# Nanobody designs against a bacterial B12-binding domain-containing protein

Target sequence: MTTTERKIRVLLAKSDMDAHERGIRYIAQALREAGMEVIFIRYRIIDEVVPVALQEDVDVIGLSSYSPGLIYEMSRVKEMLQEQKVEDILLLAGGTIPGTMASRLIEMGVEGVFGAGSPVEDIMECIRTKVRKRSI

Starting nanobody (numbered sequentially along the chain): QVQLQESGGGLVQAGGSLRLSCAASGNISSIDRMGWYRQAPGKEREFVAGIVGSFTFYADSVKGRFTISRDNAKNTVYLQMNSLKPEDTAVYYCAAENFREMSEYWGQGTQVTVSS

Structure prediction before any mutation:
Amino acid sequence: MTTTERKIRVLLAKSDMDAHERGIRYIAQALREAGMEVIFIRYRIIDEVVPVALQEDVDVIGLSSYSPGLIYEMSRVKEMLQEQKVEDILLLAGGTIPGTMASRLIEMGVEGVFGAGSPVEDIMECIRTKVRKRSI
Amino acid sequence: QVQLQESGGGLVQAGGSLRLSCAASGNISSIDRMGWYRQAPGKEREFVAGIVGSFTFYADSVKGRFTISRDNAKNTVYLQMNSLKPEDTAVYYCAAENFREMSEYWGQGTQVTVSS
Repeated sequence: MTTTERKIRVLLAKSDMDAHERGIRYIAQALREAGMEVIFIRYRIIDEVVPVALQEDVDVIGLSSYSPGLIYEMSRVKEMLQEQKVEDILLLAGGTIPGTMASRLIEMGVEGVFGAGSPVEDIMECIRTKVRKRSI
Repeated sequence: QVQLQESGGGLVQAGGSLRLSCAASGNISSIDRMGWYRQAPGKEREFVAGIVGSFTFYADSVKGRFTISRDNAKNTVYLQMNSLKPEDTAVYYCAAENFREMSEYWGQGTQVTVSS
């Protein structure tokens, strides 16, 4: 990878309520090996996520949260991005996600939903195909 | 590689104020986020306030009473605590994160005791 190519910058944000960190760290390493820059945070309140995304100028926010709060947290992320007039960040969701929640996330405009066991290759393909085309 | 030193704790009467300081040293260019946490006896450590760039965040229990701020020239983060209540009694910890290394750094803690 040359210094003249733009790396895709991914923020992986893990809810503090989700004790399982091994999976997200595996995903982070796989994305780095694929040539992406990865920023990782643990958040205790969702309002922490968008400021980090803006400070680090990311292309992607991947939100990993336990099931009951994920709809609220993603809607809060979208609201904060709208307040900052940012529309070109790709939103992804992961974790323990029931199918009805997955459908609701997609209806909200989340571009990829990845449950437990999703191959990392599916996450990479989603990122590579949808980053830079969000404005379409 | 990052060291954090809290100061400013102590005993204060309910309704009073304290200002905590957290001085960072070492590889400070690696610090992306700083914040304050607290732990009362027999309870889990809980988030109090955080700062990333120009953005500040507060737990609901302290919003309106506590203010986090940063002096970049001194590499120091402050927590101004006003209208203190006995339930604010805890050991207060400063924490810093490096987002790319996925690492956290913690201070030793400073005791805040609010008497009625």

All structures and binding effects described here come from computation, not experiment.

## Design 1

Were the binder to carry F57R and F99W, how would it fare against the target?

Prediction: Likely far worse than the starting sequence. F57 in CDR2 rests against target D47, E48 and P51. F99 in CDR3 contacts target I39, I41, V52 and E56, and hydrogen-bonds backbone to backbone with F40. The variant cannot be placed reliably, perhaps because arginine loses a flat contact surface or tryptophan is too large.

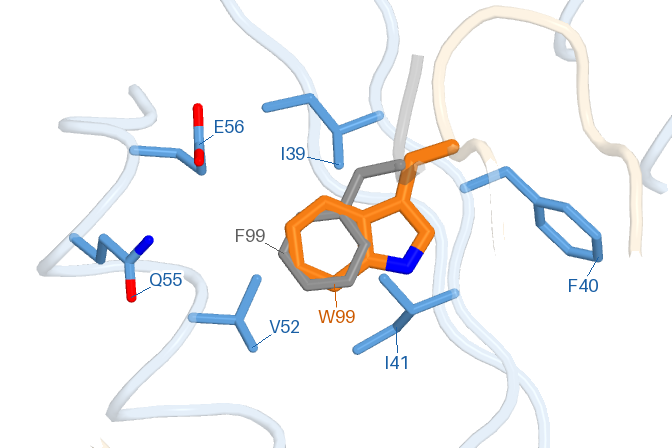
F99W near target I39, F40 and I41, with the old side chain gray, the new one orange and target residues blue. Only one of the repeated predictions is pictured each time, with dashes for its possible hydrogen bonds; the discussion ignores those that don't recur across predictions.

## Design 2

Can R33K, F57N and Y58L together be regarded as beneficial for engaging the target?

Prediction: No, they are likely very detrimental. R33 in CDR1 forms a salt bridge with target E48, while Y58 in CDR2 only grazes target I45. No dependable binding mode emerges. Lysine keeps the charge, so losing the F57 ring may matter more.

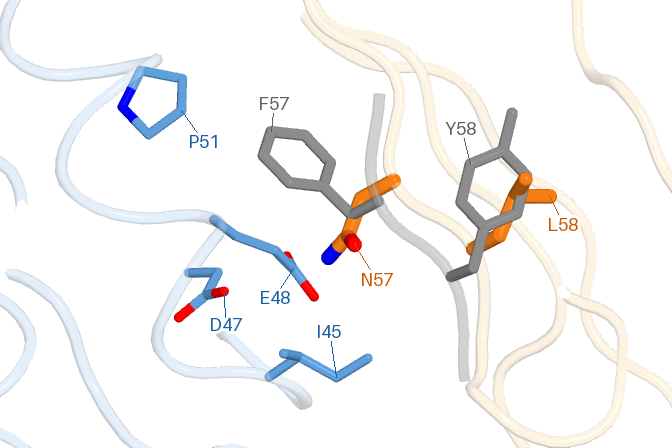
F57N and Y58L near target I45, D47, E48 and P51.

## Design 3

Assume R100H were introduced. Is binding predicted to drop?

Prediction: Yes, it is predicted to drop. R100 in CDR3 forms salt bridges with target E37 and E56, lies along I39 and makes a backbone hydrogen bond with R32. Histidine, shorter and mostly neutral, probably cannot replace those salt bridges, and the placement becomes uncertain.

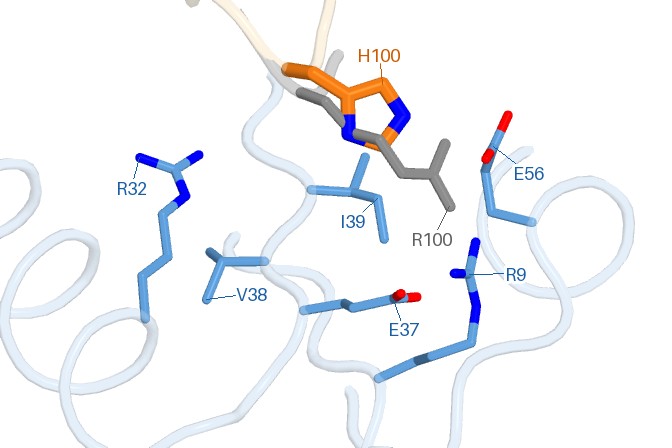
R100H near target R32, E37, I39 and E56.

## Design 4

With F57P, Y58N and F99P, how would the binder compare with the parent sequence?

Prediction: Likely far worse. Both phenylalanine rings disappear, and the model finds no convincing complex. Proline also lacks a backbone NH, which could disrupt the pairing of binder position 99 with target F40.

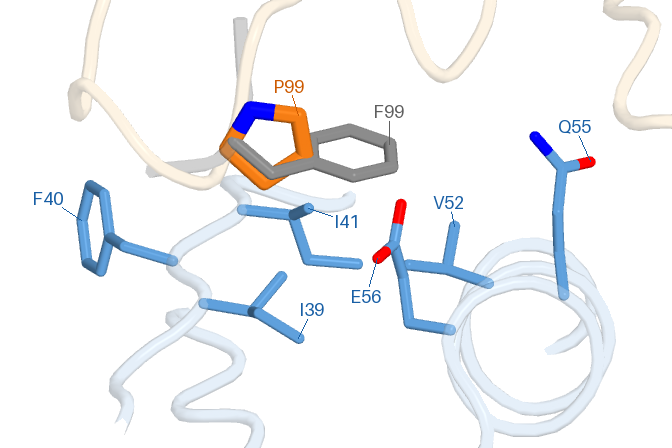
F99P near target I39, F40, I41 and V52.

## Design 5

Do F55W and F99H benefit engagement of the target?

Prediction: No, they are expected to harm it greatly. F55 in CDR2 leans on target P51. The variant has no trustworthy placement; tryptophan may crowd that spot, or polar histidine may suit the target's I39 and I41 poorly.

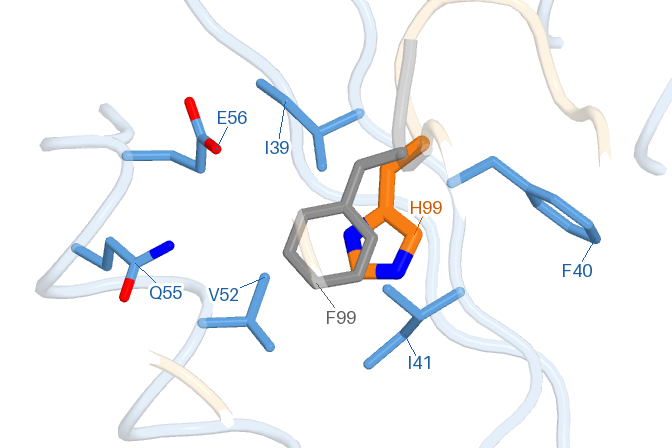
F99H near target I39, I41 and V52.

## Design 6

Suppose M102W and E104W were introduced in CDR3. Is binding predicted to drop?

Prediction: Yes, steeply. M102 nestles against target R25, A28 and F40, and E104 forms a salt bridge with target R42. The edits replace a flexible chain and a complementary charge with bulky rings, which may explain why the docking is unresolved.

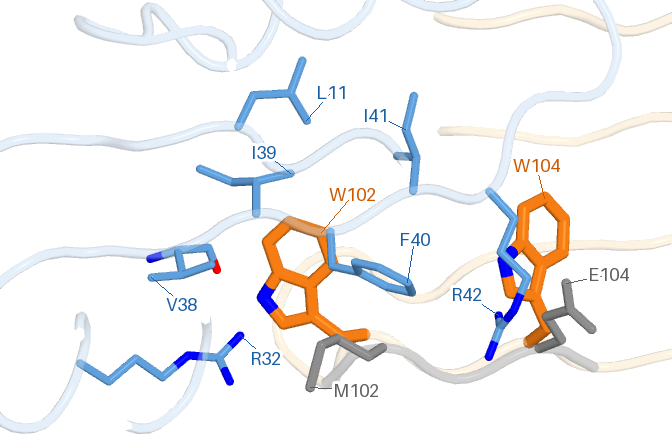
M102W and E104W, laid onto the earlier pose, near target F40 and R42.

## Design 7

Were the binder to carry F55L, how would it fare?

Prediction: Likely better than the parent sequence. Phenylalanine contacts target P51, whereas leucine also reaches target V52 and Q55, suggesting that a branched chain fits this helix more closely. Binder E97 gains a salt bridge with target R42, though binder G53 loses its backbone hydrogen bond to target Q55. F55L is carried forward.

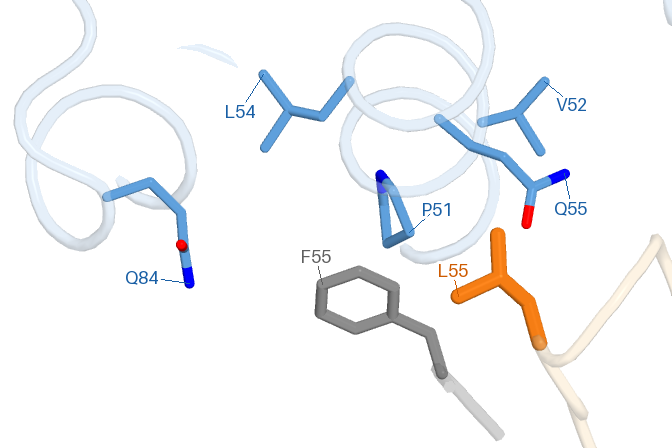
F55L near target P51, V52 and Q55.

## Design 8

Can S54M, L55F and S103R be regarded as beneficial?

Prediction: No, they are likely detrimental. S54 (CDR2) and S103 (CDR3) only brush target Q55 and R42, respectively, and their replacements make no lasting contact. The restored F55 meets target P51 and L54 but gives up V52 and Q55, plausibly undoing leucine's advantage.

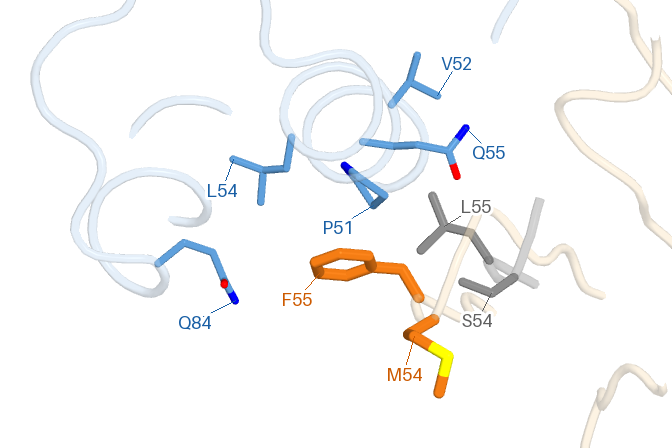
L55F and S54M near target P51, V52, L54 and Q55.

## Design 9

Assume G53E and L55Y were introduced in CDR2. Is binding predicted to drop?

Prediction: Yes, sharply. E53 lies against target Q55, which glycine hardly reaches. Y55, however, keeps only target P51 and loses leucine's contacts with V52 and Q55, possibly leaving that helix poorly covered.

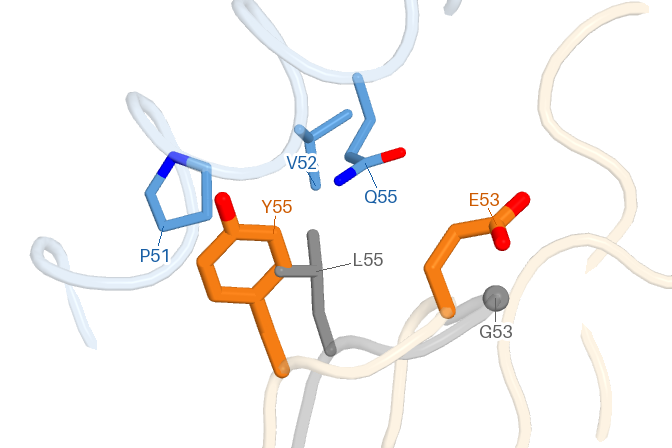
L55Y and G53E near target P51, V52 and Q55.

## Design 10

How would a binder with G53L and R100Q fare against the parent sequence?

Prediction: Likely far worse. L53 reaches target E56, setting a nonpolar group against a charge. Q100 loses the backbone hydrogen bond to target R32, and binder F99 loses its pairing with target F40, suggesting a loosened CDR3.

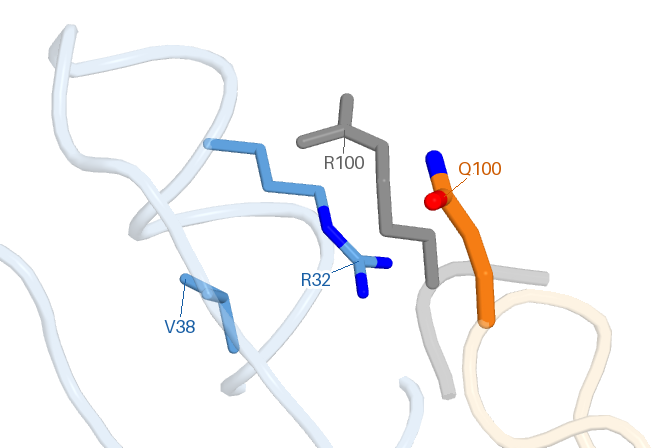
R100Q near target R32 and V38.

## Design 11

Are V52F, G53E and L55Y together beneficial for engagement?

Prediction: Yes, they are likely beneficial. Binder V52 in CDR2 scarcely meets the target, but F52 covers target P51, V52 and Q55. E53 again contacts target Q55, and Y55 target P51. Only V52F separates this design from Design 9, so it accounts for the turnaround, probably by covering the surface that L55 vacates. All three edits are carried forward.

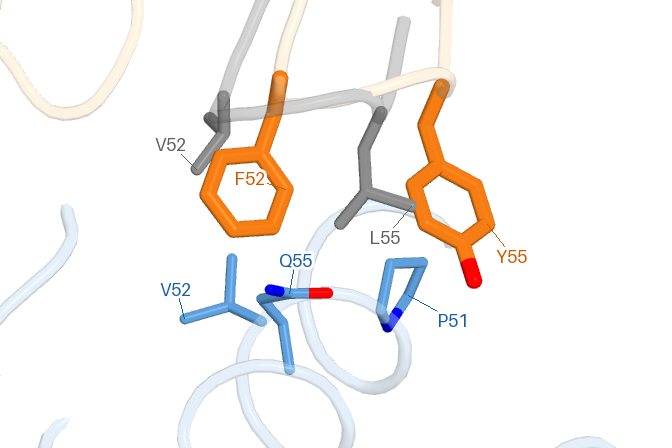
V52F and L55Y near target P51, V52 and Q55.

## Design 12

Assume S54R and E97D were introduced. Is binding predicted to drop?

Prediction: No, it is predicted to rise. Position 54 has no steady contact before or after, and shortening E97 in CDR3 removes its faint contacts with target I41, R42 and R44. Direct contacts therefore do not explain the gain, although binder R33 now rests against target R44, and binder F57 against target I45 and P51. Both edits are carried forward.

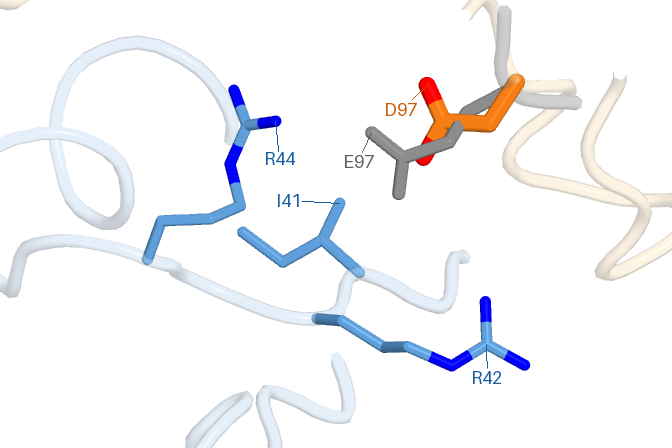
E97D near target I41, R42 and R44.

## Design 13

Were the binder to carry F52Y, E53D and F57L, how would it fare?

Prediction: Likely far worse than the parent sequence. Y52 and D53 keep their contacts and add hydrogen bonds to target E56 and Q55, respectively. But L57 no longer reaches target P51, and binder R33 and framework Y37 lose interactions with target R44. The new bonds apparently cannot compensate.

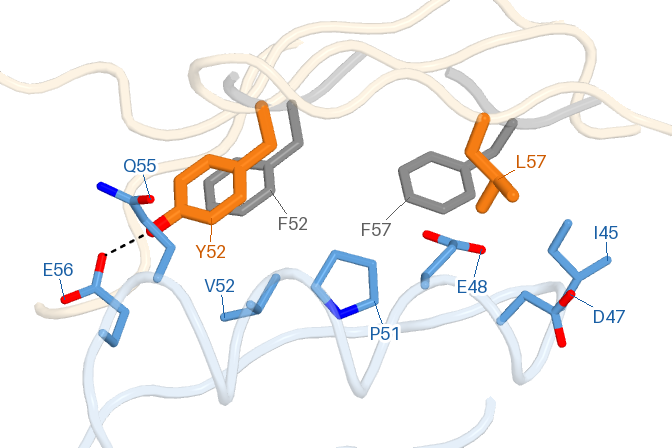
F57L and F52Y near target E48, P51, Q55 and E56.

## Design 14

Can F57Y, F99Y and M102I be regarded as beneficial?

Prediction: No, they are likely very detrimental. Y57 loses target I45. Y99 gains a hydrogen bond to target E56 but loses I39 and the F40 backbone pairing. I102 leaves target R25, A28 and F40 for R42. Even these conservative edits seem to unseat CDR3.

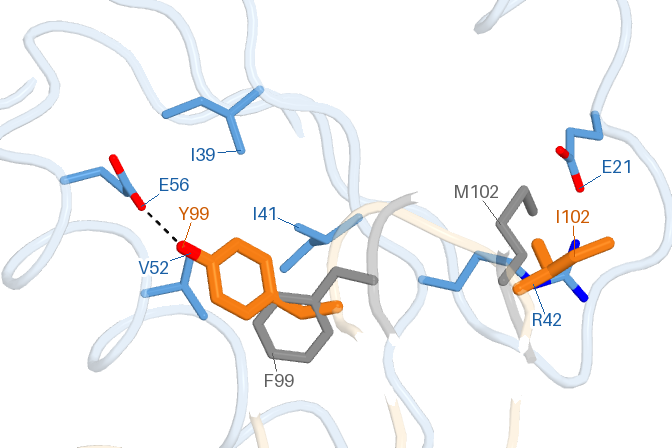
F99Y and M102I near target I39, I41, R42 and E56, with the old binder laid onto the new pose.

## Design 15

Suppose R33S, Y55N and R100I were introduced. Is binding predicted to drop?

Prediction: Yes, substantially. The edits remove the arginines that pair with target E48 and E56, along with the ring against target P51. No credible arrangement is found, consistent with these charges helping to orient the binder.

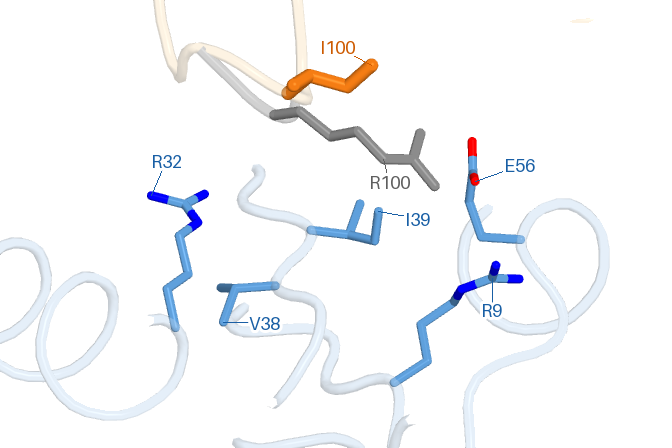
R100I, laid onto the earlier pose, near target R32, I39 and E56.

## Design 16

With R54K, Y55N and F57M, how would the binder compare with the parent sequence?

Prediction: Likely far worse. R54 has no steady target contact to lose, but both Y55 and F57 rest on target P51. Removing their rings is the likelier reason that the binder's position becomes uncertain.

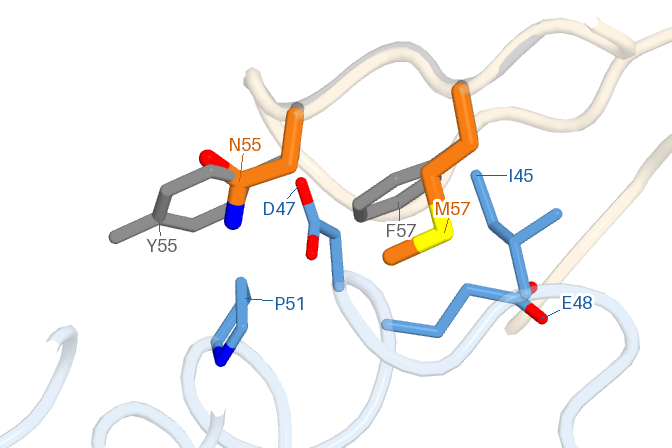
F57M and Y55N, laid onto the earlier pose, near target I45, E48 and P51.

## Design 17

Do R54L, F57I and Y58L benefit engagement of the target?

Prediction: No, they are expected to harm it greatly. The binder docks differently: I57 meets target M17 and Y66, L58 grazes target M17 and D18, and L54 makes no stable contact. Isoleucine may be unable to replace the ring's broad contact with target I45, D47, E48 and P51.

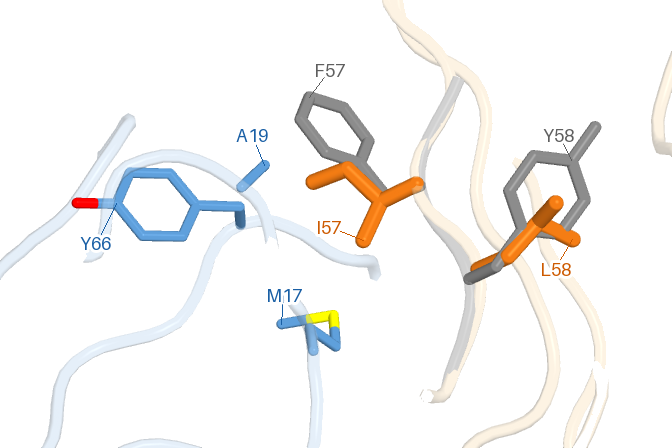
F57I and Y58L near target M17, A19 and Y66, with the old binder laid onto the new pose.

## What this target wants from a binder

Design 12 is the best overall, with a confidently modelled interface and far better predicted binding than the start. It differs by V52F, G53E, S54R, F55Y and E97D.

Final sequence: QVQLQESGGGLVQAGGSLRLSCAASGNISSIDRMGWYRQAPGKEREFVAGIFERYTFYADSVKGRFTISRDNAKNTVYLQMNSLKPEDTAVYYCAADNFREMSEYWGQGTQVTVSS

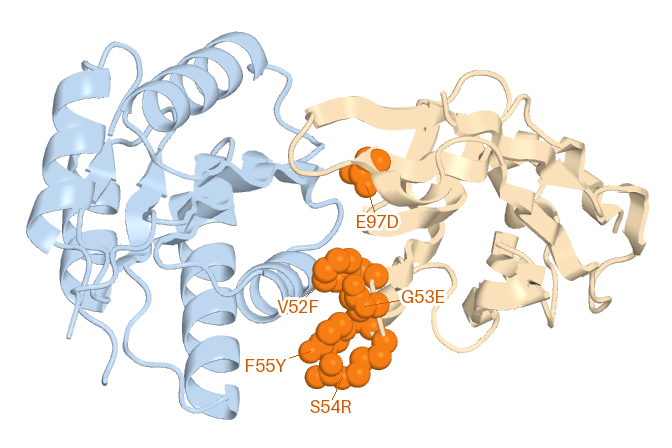
The final complex, with the target pale blue, the binder pale orange and side chains that differ from the start as orange spheres.

The predictions favor nonpolar contacts framed by complementary charges. In CDR3, F99 covers target I39, I41 and V52 while pairing with the F40 backbone, and flexible M102 fits against target R25, A28 and F40. In CDR2, F57 spans target I45 to P51. Target V52 and Q55 appear to need nonpolar cover, from either binder L55 or binder F52, the latter alongside E53 and Y55.

Binder R33, R100 and E104 supply salt bridges to target E48, E56 and R42, respectively, while framework Y37 and F47 support target R44.

The predictions argue against replacing binder F57, F99, M102 or R100, and against trading close packing for extra hydrogen bonds. Among those replacements only R100H is tested alone, so the other preferences are inferred from combined edits.